Swapping side chains on a nanobody against an Hsp90 ATPase activator homologue

The target is an alphaproteobacterial Activator of Hsp90 ATPase homologue 1/2-like C-terminal domain-containing protein.

Target sequence: MSQILNLNLEEFYPHPLERVWQALTDPAAISEWLMPCDFQPVVGHKFTIRGNATENWRGFTHCEVLTLEAPTLMEWLWESTDIEEPTRVSFELQSFQGGTKLSLRHTGTTTRKDIESLSSGWPQKLRQLKELLFNLEC

Starting nanobody, numbered sequentially like the target: QVQLVESGGGLVQAGGSLRLSCAASGIDISRLMVAWYRQDPGKQRALVARIIGKGLIYYDDSVKGRFTISRDNAKNTVHLQMNSLKPEDTAVYYCNAKSRRRGLDYWGQGTQVTVSS

All structures and binding effects here are computed, not measured, and may be mistaken.

With G55T in CDR2, predicted affinity rises above the starting design's. Glycine only grazes the target's Q22, whereas threonine packs against it and hydrogen-bonds to the target's D26 through both side chain and backbone. A small hydroxyl-bearing residue seems well suited to this carboxylate, and the mutant becomes the incumbent.

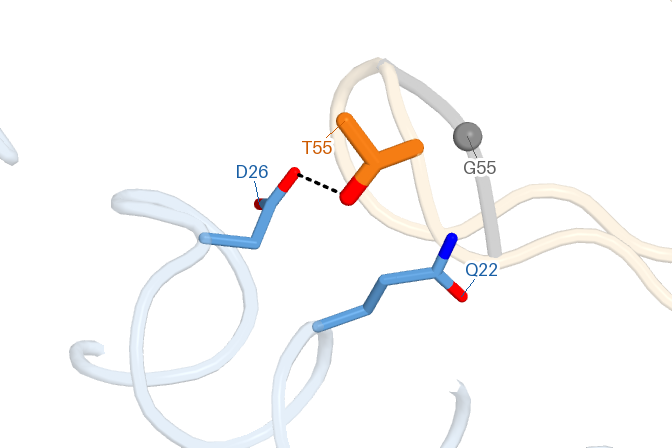
G55T beside the target's Q22 and D26, with the old side chain gray, the new one orange and target residues blue. Throughout, dashed lines are the polar contacts of just the one model drawn; the description keeps to bonds found in a majority of the models.

For R101K in CDR3, the computed result is parity with the incumbent, which stays. Arginine hydrogen-bonds to the target backbone at S31, E32 and L34. Lysine keeps the L34 bond, its own backbone bond to E32 and the packing on P36, so a long hydrogen-bond donor may be enough.

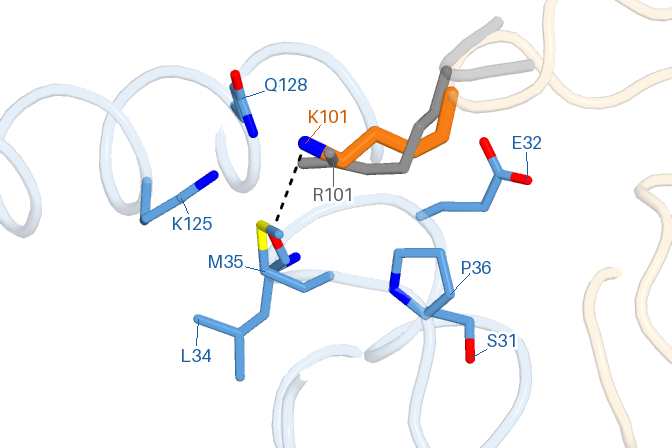
R101K among the target's S31, E32, L34 and P36.

G53T with I57L, both in CDR2, may render the binder far less potent, and the pair is dropped. Previously the glycine skimmed the target's D26 and A28, and the isoleucine's backbone bonded to the target's R19. The mutant cannot be placed reliably, so there are no new contacts to interpret.

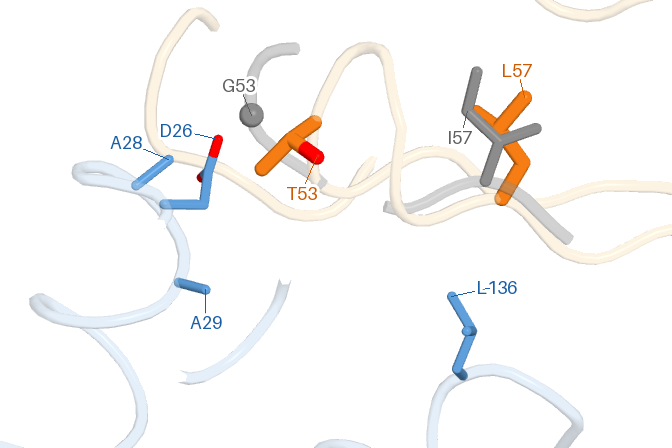
G53T and I57L, with the target's D26, A28, A29 and L136.

The mutant combining M33L in CDR1 with K54V in CDR2 shows enhanced binding in the model and takes over as incumbent. Leucine packs against the target's E32 and L132, which methionine only brushed, and against N135. Valine keeps lysine's backbone bond to the target's D26. Snugger packing is a plausible explanation, but either swap could be responsible.

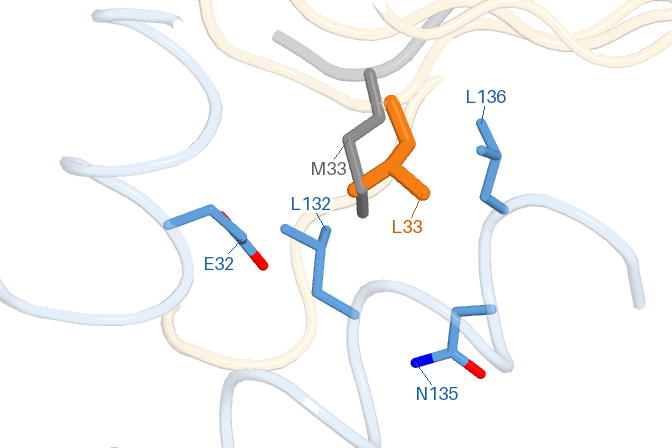
M33L facing the target's E32, L132, N135 and L136.

With G53W in CDR2 and R101H in CDR3, predicted affinity sinks far below the incumbent's, and neither is kept. No dependable binding mode emerges. Tryptophan may not fit where glycine lay near the target's D26 and A28, or histidine may not reach the target's S31 backbone as arginine did.

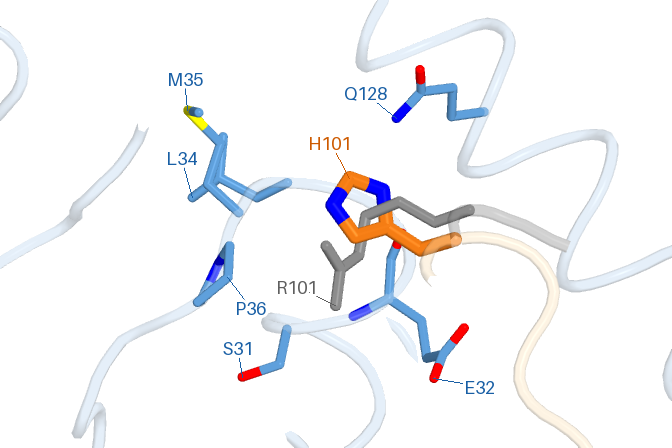
R101H near the target's S31, E32 and P36.

For I52L in CDR2 with R100F in CDR3, the computed result is a gain, and both are carried forward. Leucine keeps isoleucine's packing on the target's A28, A29 and E32 and also reaches L132 and L136. Phenylalanine gives up a salt bridge to the target's E131, keeps the backbone bond to E32 and lies against N135. Fuller nonpolar contact with these helices probably helps, though the credit cannot be divided.

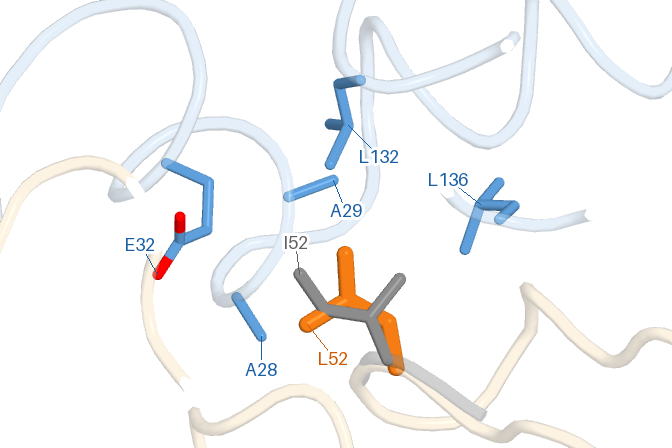
I52L among the target's A28, A29, E32, L132 and L136.

I57L alone is expected to leave the binder as potent as the incumbent, which stays. Either residue bonds to the target's R19 through its backbone, so the side chain seems to matter little. That casts suspicion on G53T in the earlier pairing.

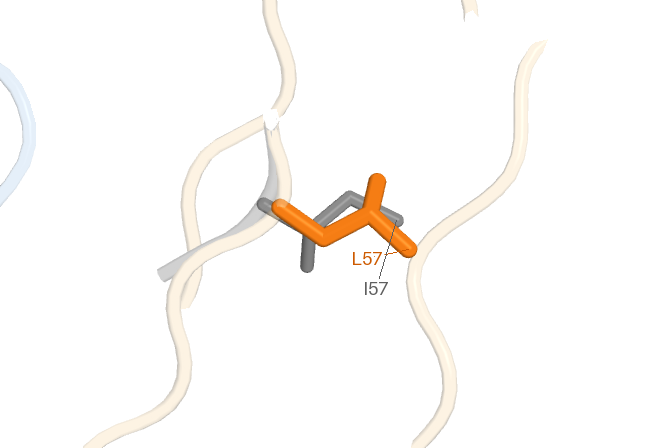
I57L, with no target residue near enough to be drawn.

The L52V and R101L mutant has diminished predicted binding and is set aside. Valine still touches the target's A28 and A29 but falls short of E32, L132 and L136. Leucine cannot donate arginine's side-chain hydrogen bonds to the target's S31, E32 and L34, and it loses M35 and P36. Either deficit could explain the drop.

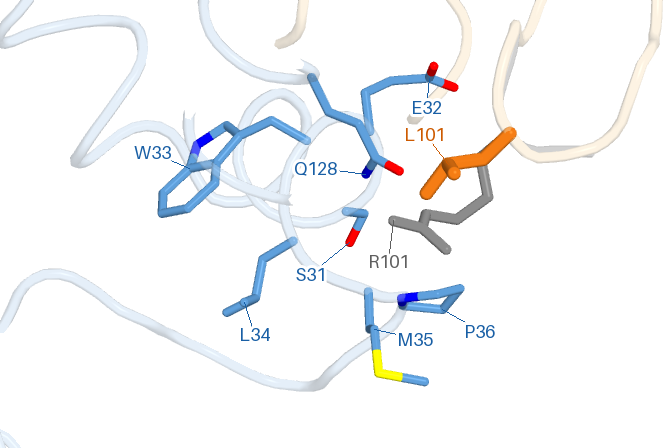
R101L beside the target's S31, E32, L34, M35 and P36.

With R31K in CDR1 and S99T in CDR3, affinity probably falls far below the incumbent's, so both are discarded. Lysine keeps contact with the target's A28 and C37 but loses P27 and the hydrogen bond to S31. Threonine loses serine's hydrogen bond to the target's E32, perhaps because its methyl group misorients the hydroxyl. The binder's T55 also loses its backbone bond to D26.

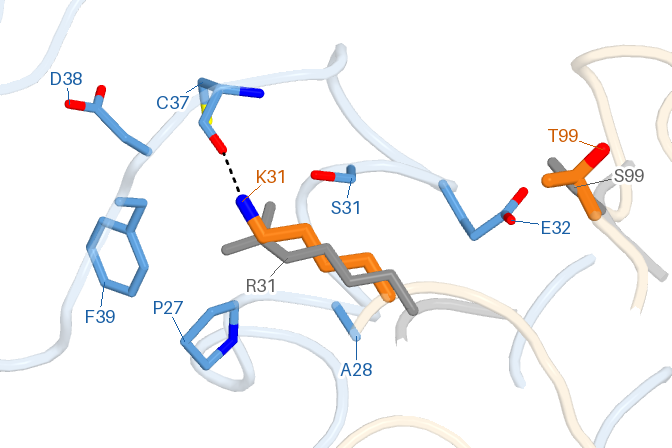
R31K and S99T, with the target's P27, A28, S31, E32 and C37.

For T55M with R101V, the modelled result is a loss, and the incumbent stands. Methionine still packs on the target's Q22 but makes no hydrogen bond to D26. Valine holds only the target's E32, giving up arginine's reach along S31 to P36. Both swaps put nonpolar groups where donors were, which may be the cost.

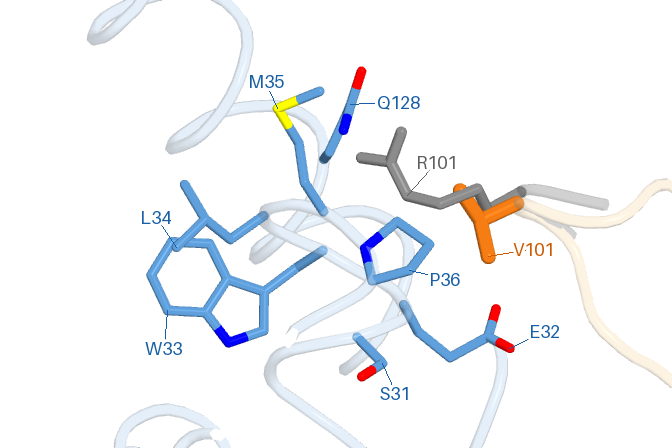
R101V near the target's S31, E32, L34 and P36.

L33N with I57T may render the binder less potent, and neither is adopted. In the incumbent, leucine packs on the target's E32, while asparagine scarcely reaches L136. Threonine preserves the backbone bond to the target's R19, so the small polar residue at 33 is the likelier cause.

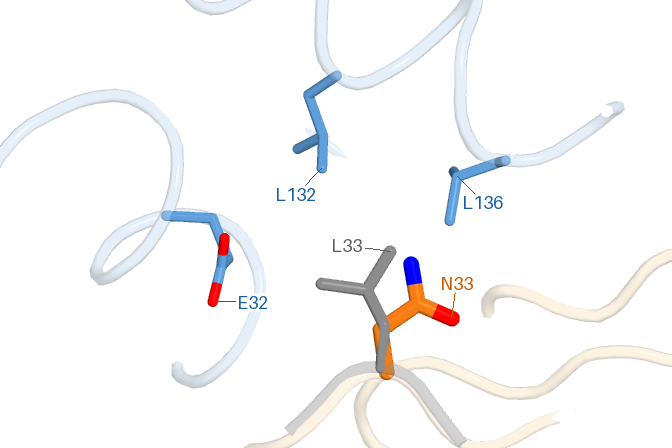
L33N with the target's E32, L132 and L136.

The R31E mutant's predicted binding is preserved, and the incumbent stays. Glutamate packs only on the target's A28, losing P27 and the hydrogen bonds to S31 and C37. The contacts do not explain why this costs so little. Arginine appears dispensable here, which points toward S99T in the earlier pair without proving it.

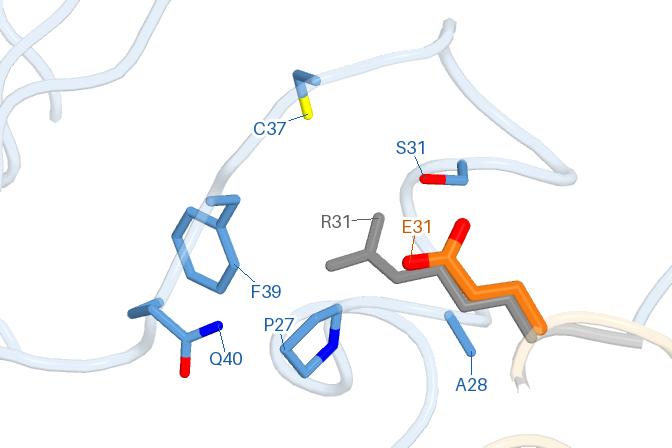
R31E near the target's P27, A28, S31 and C37.

With R31Y and L33R, both in CDR1, computed affinity drops far below the incumbent's, and the pair is rejected. Tyrosine packs on the target's P27, A28 and S31 without arginine's hydrogen bonds. The new R33 leaves the target's E32 for L136 and the C138 backbone, while the binder's L47, R50 and I57 lose contacts with C138, N135 and R19, respectively. A long cation at 33 may unsettle its neighbors.

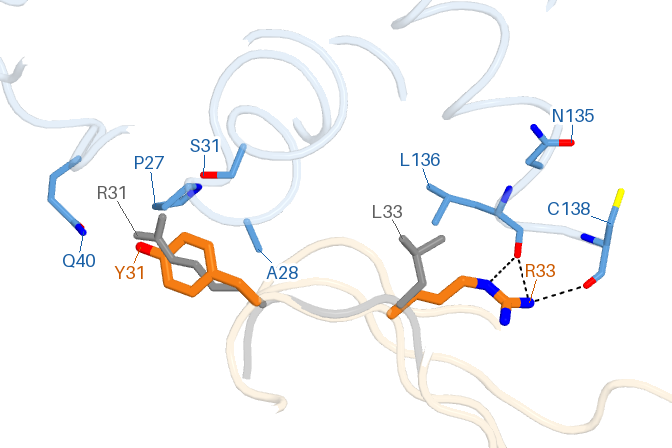
R31Y and L33R, with the target's P27, A28, S31, L136 and C138.

For L33F, the prediction is parity, so leucine stays. The ring keeps the target's E32 and adds L132 and L136, but the binder's F100 loses its backbone bond to E32 and L47 loses the target's E137. Hydrophobic bulk seems tolerated, with gains and losses perhaps cancelling.

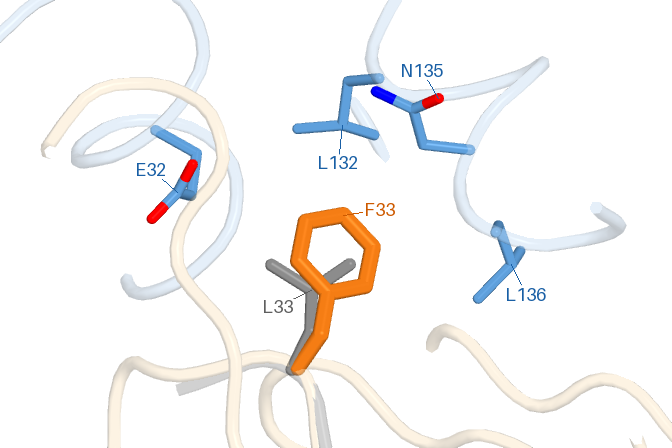
L33F against the target's E32, L132 and L136.

T55Y with F100K is predicted to make the binder far less potent, and neither is retained. Tyrosine loses threonine's hydrogen bonds to the target's D26 and merely brushes Q22. Lysine loses phenylalanine's hold on the target's E32 and N135 and forms no salt bridge to E131. The binder's R101 also loses its backbone bond to E32, suggesting that CDR2 and CDR3 both loosen.

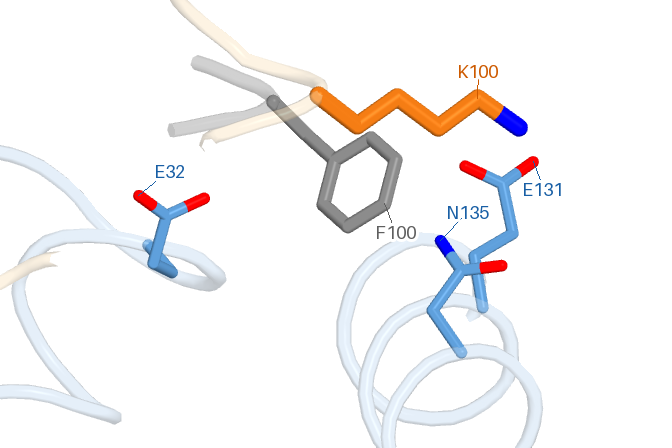
F100K near the target's E32, E131 and N135.

The L33R and R101K mutant shows greatly diminished binding in the model and is dropped. R33 again trades the target's E32 for L136 and C138, and the binder's L47 and R50 again lose contacts. Lysine keeps the target's E32 but lacks arginine's side-chain bonds to the target backbone. R101K alone was neutral in an earlier design, so L33R is the stronger suspect.

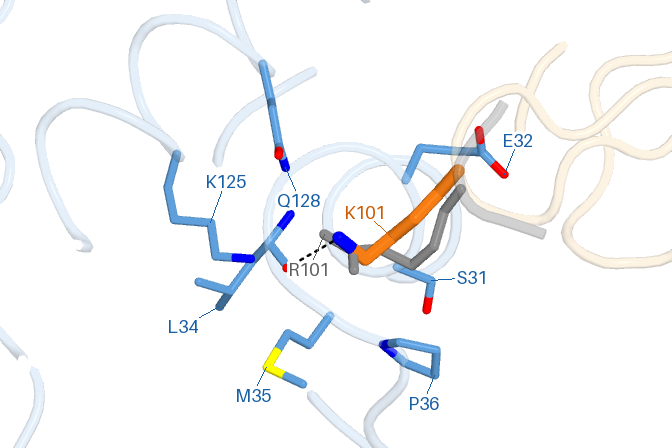
R101K with the target's S31, E32, L34, P36 and K125.

With V54F in CDR2, affinity probably stays level with the incumbent's, and valine remains. Phenylalanine makes the same backbone bond to the target's D26 as valine and lysine did, suggesting that the main chain does the work here.

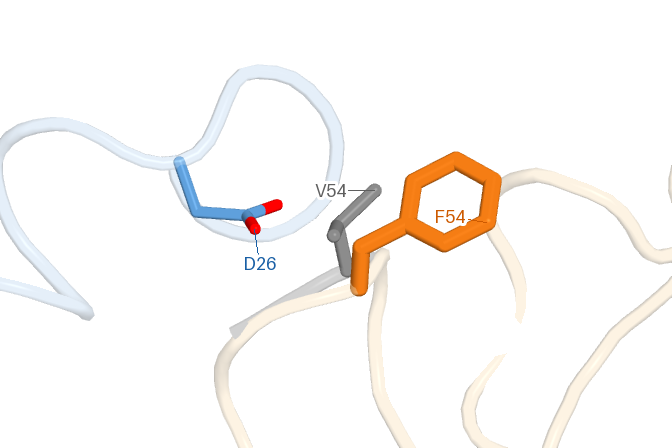
V54F beside the target's D26.

The best design overall carries M33L, I52L, K54V, G55T and R100F. It is predicted to bind far better than the starting nanobody, through a confidently modelled interface.

Final sequence: QVQLVESGGGLVQAGGSLRLSCAASGIDISRLLVAWYRQDPGKQRALVARILGVTLIYYDDSVKGRFTISRDNAKNTVHLQMNSLKPEDTAVYYCNAKSFRRGLDYWGQGTQVTVSS

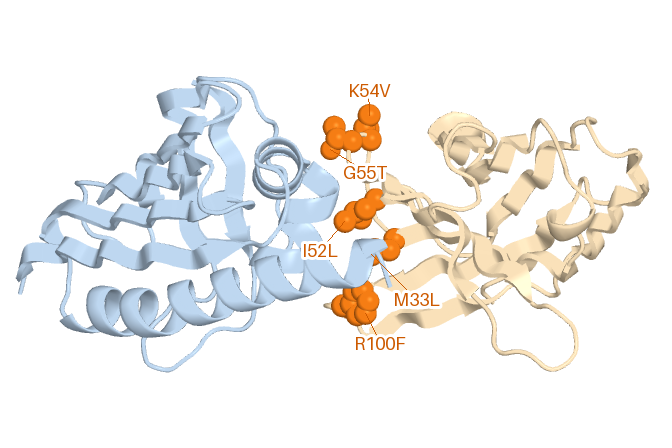
The final complex, with the target pale blue, the binder pale orange and side chains changed from the start as orange spheres.

The predictions favor a binder that packs against the target's helices and hydrogen-bonds around that core. Leucine at binder position 52 spans the target's A28, A29, E32, L132 and L136, and leucine or phenylalanine suits 33. The binder's L47, R50, L56 and Y58 hold the target's C-terminal end, although they were never varied. Threonine at 55, the only swap to bring a predicted gain by itself, offers a compact donor to the target's D26. In CDR3, the models favor serine at 99 to bond with the target's E32, phenylalanine at 100 against N135, and a long donor at 101, arginine or possibly lysine, for the target backbone from S31 to L34.

Binder positions 54 and 57 act through their backbones and look permissive, and 31 accepts even a charge reversal. The predictions argue against replacing G53, putting arginine or asparagine at 33, shortening 52, enlarging 55, or using threonine at 99, lysine at 100, or histidine or an aliphatic residue at 101. Each of those warnings comes from paired swaps and so remains an inference.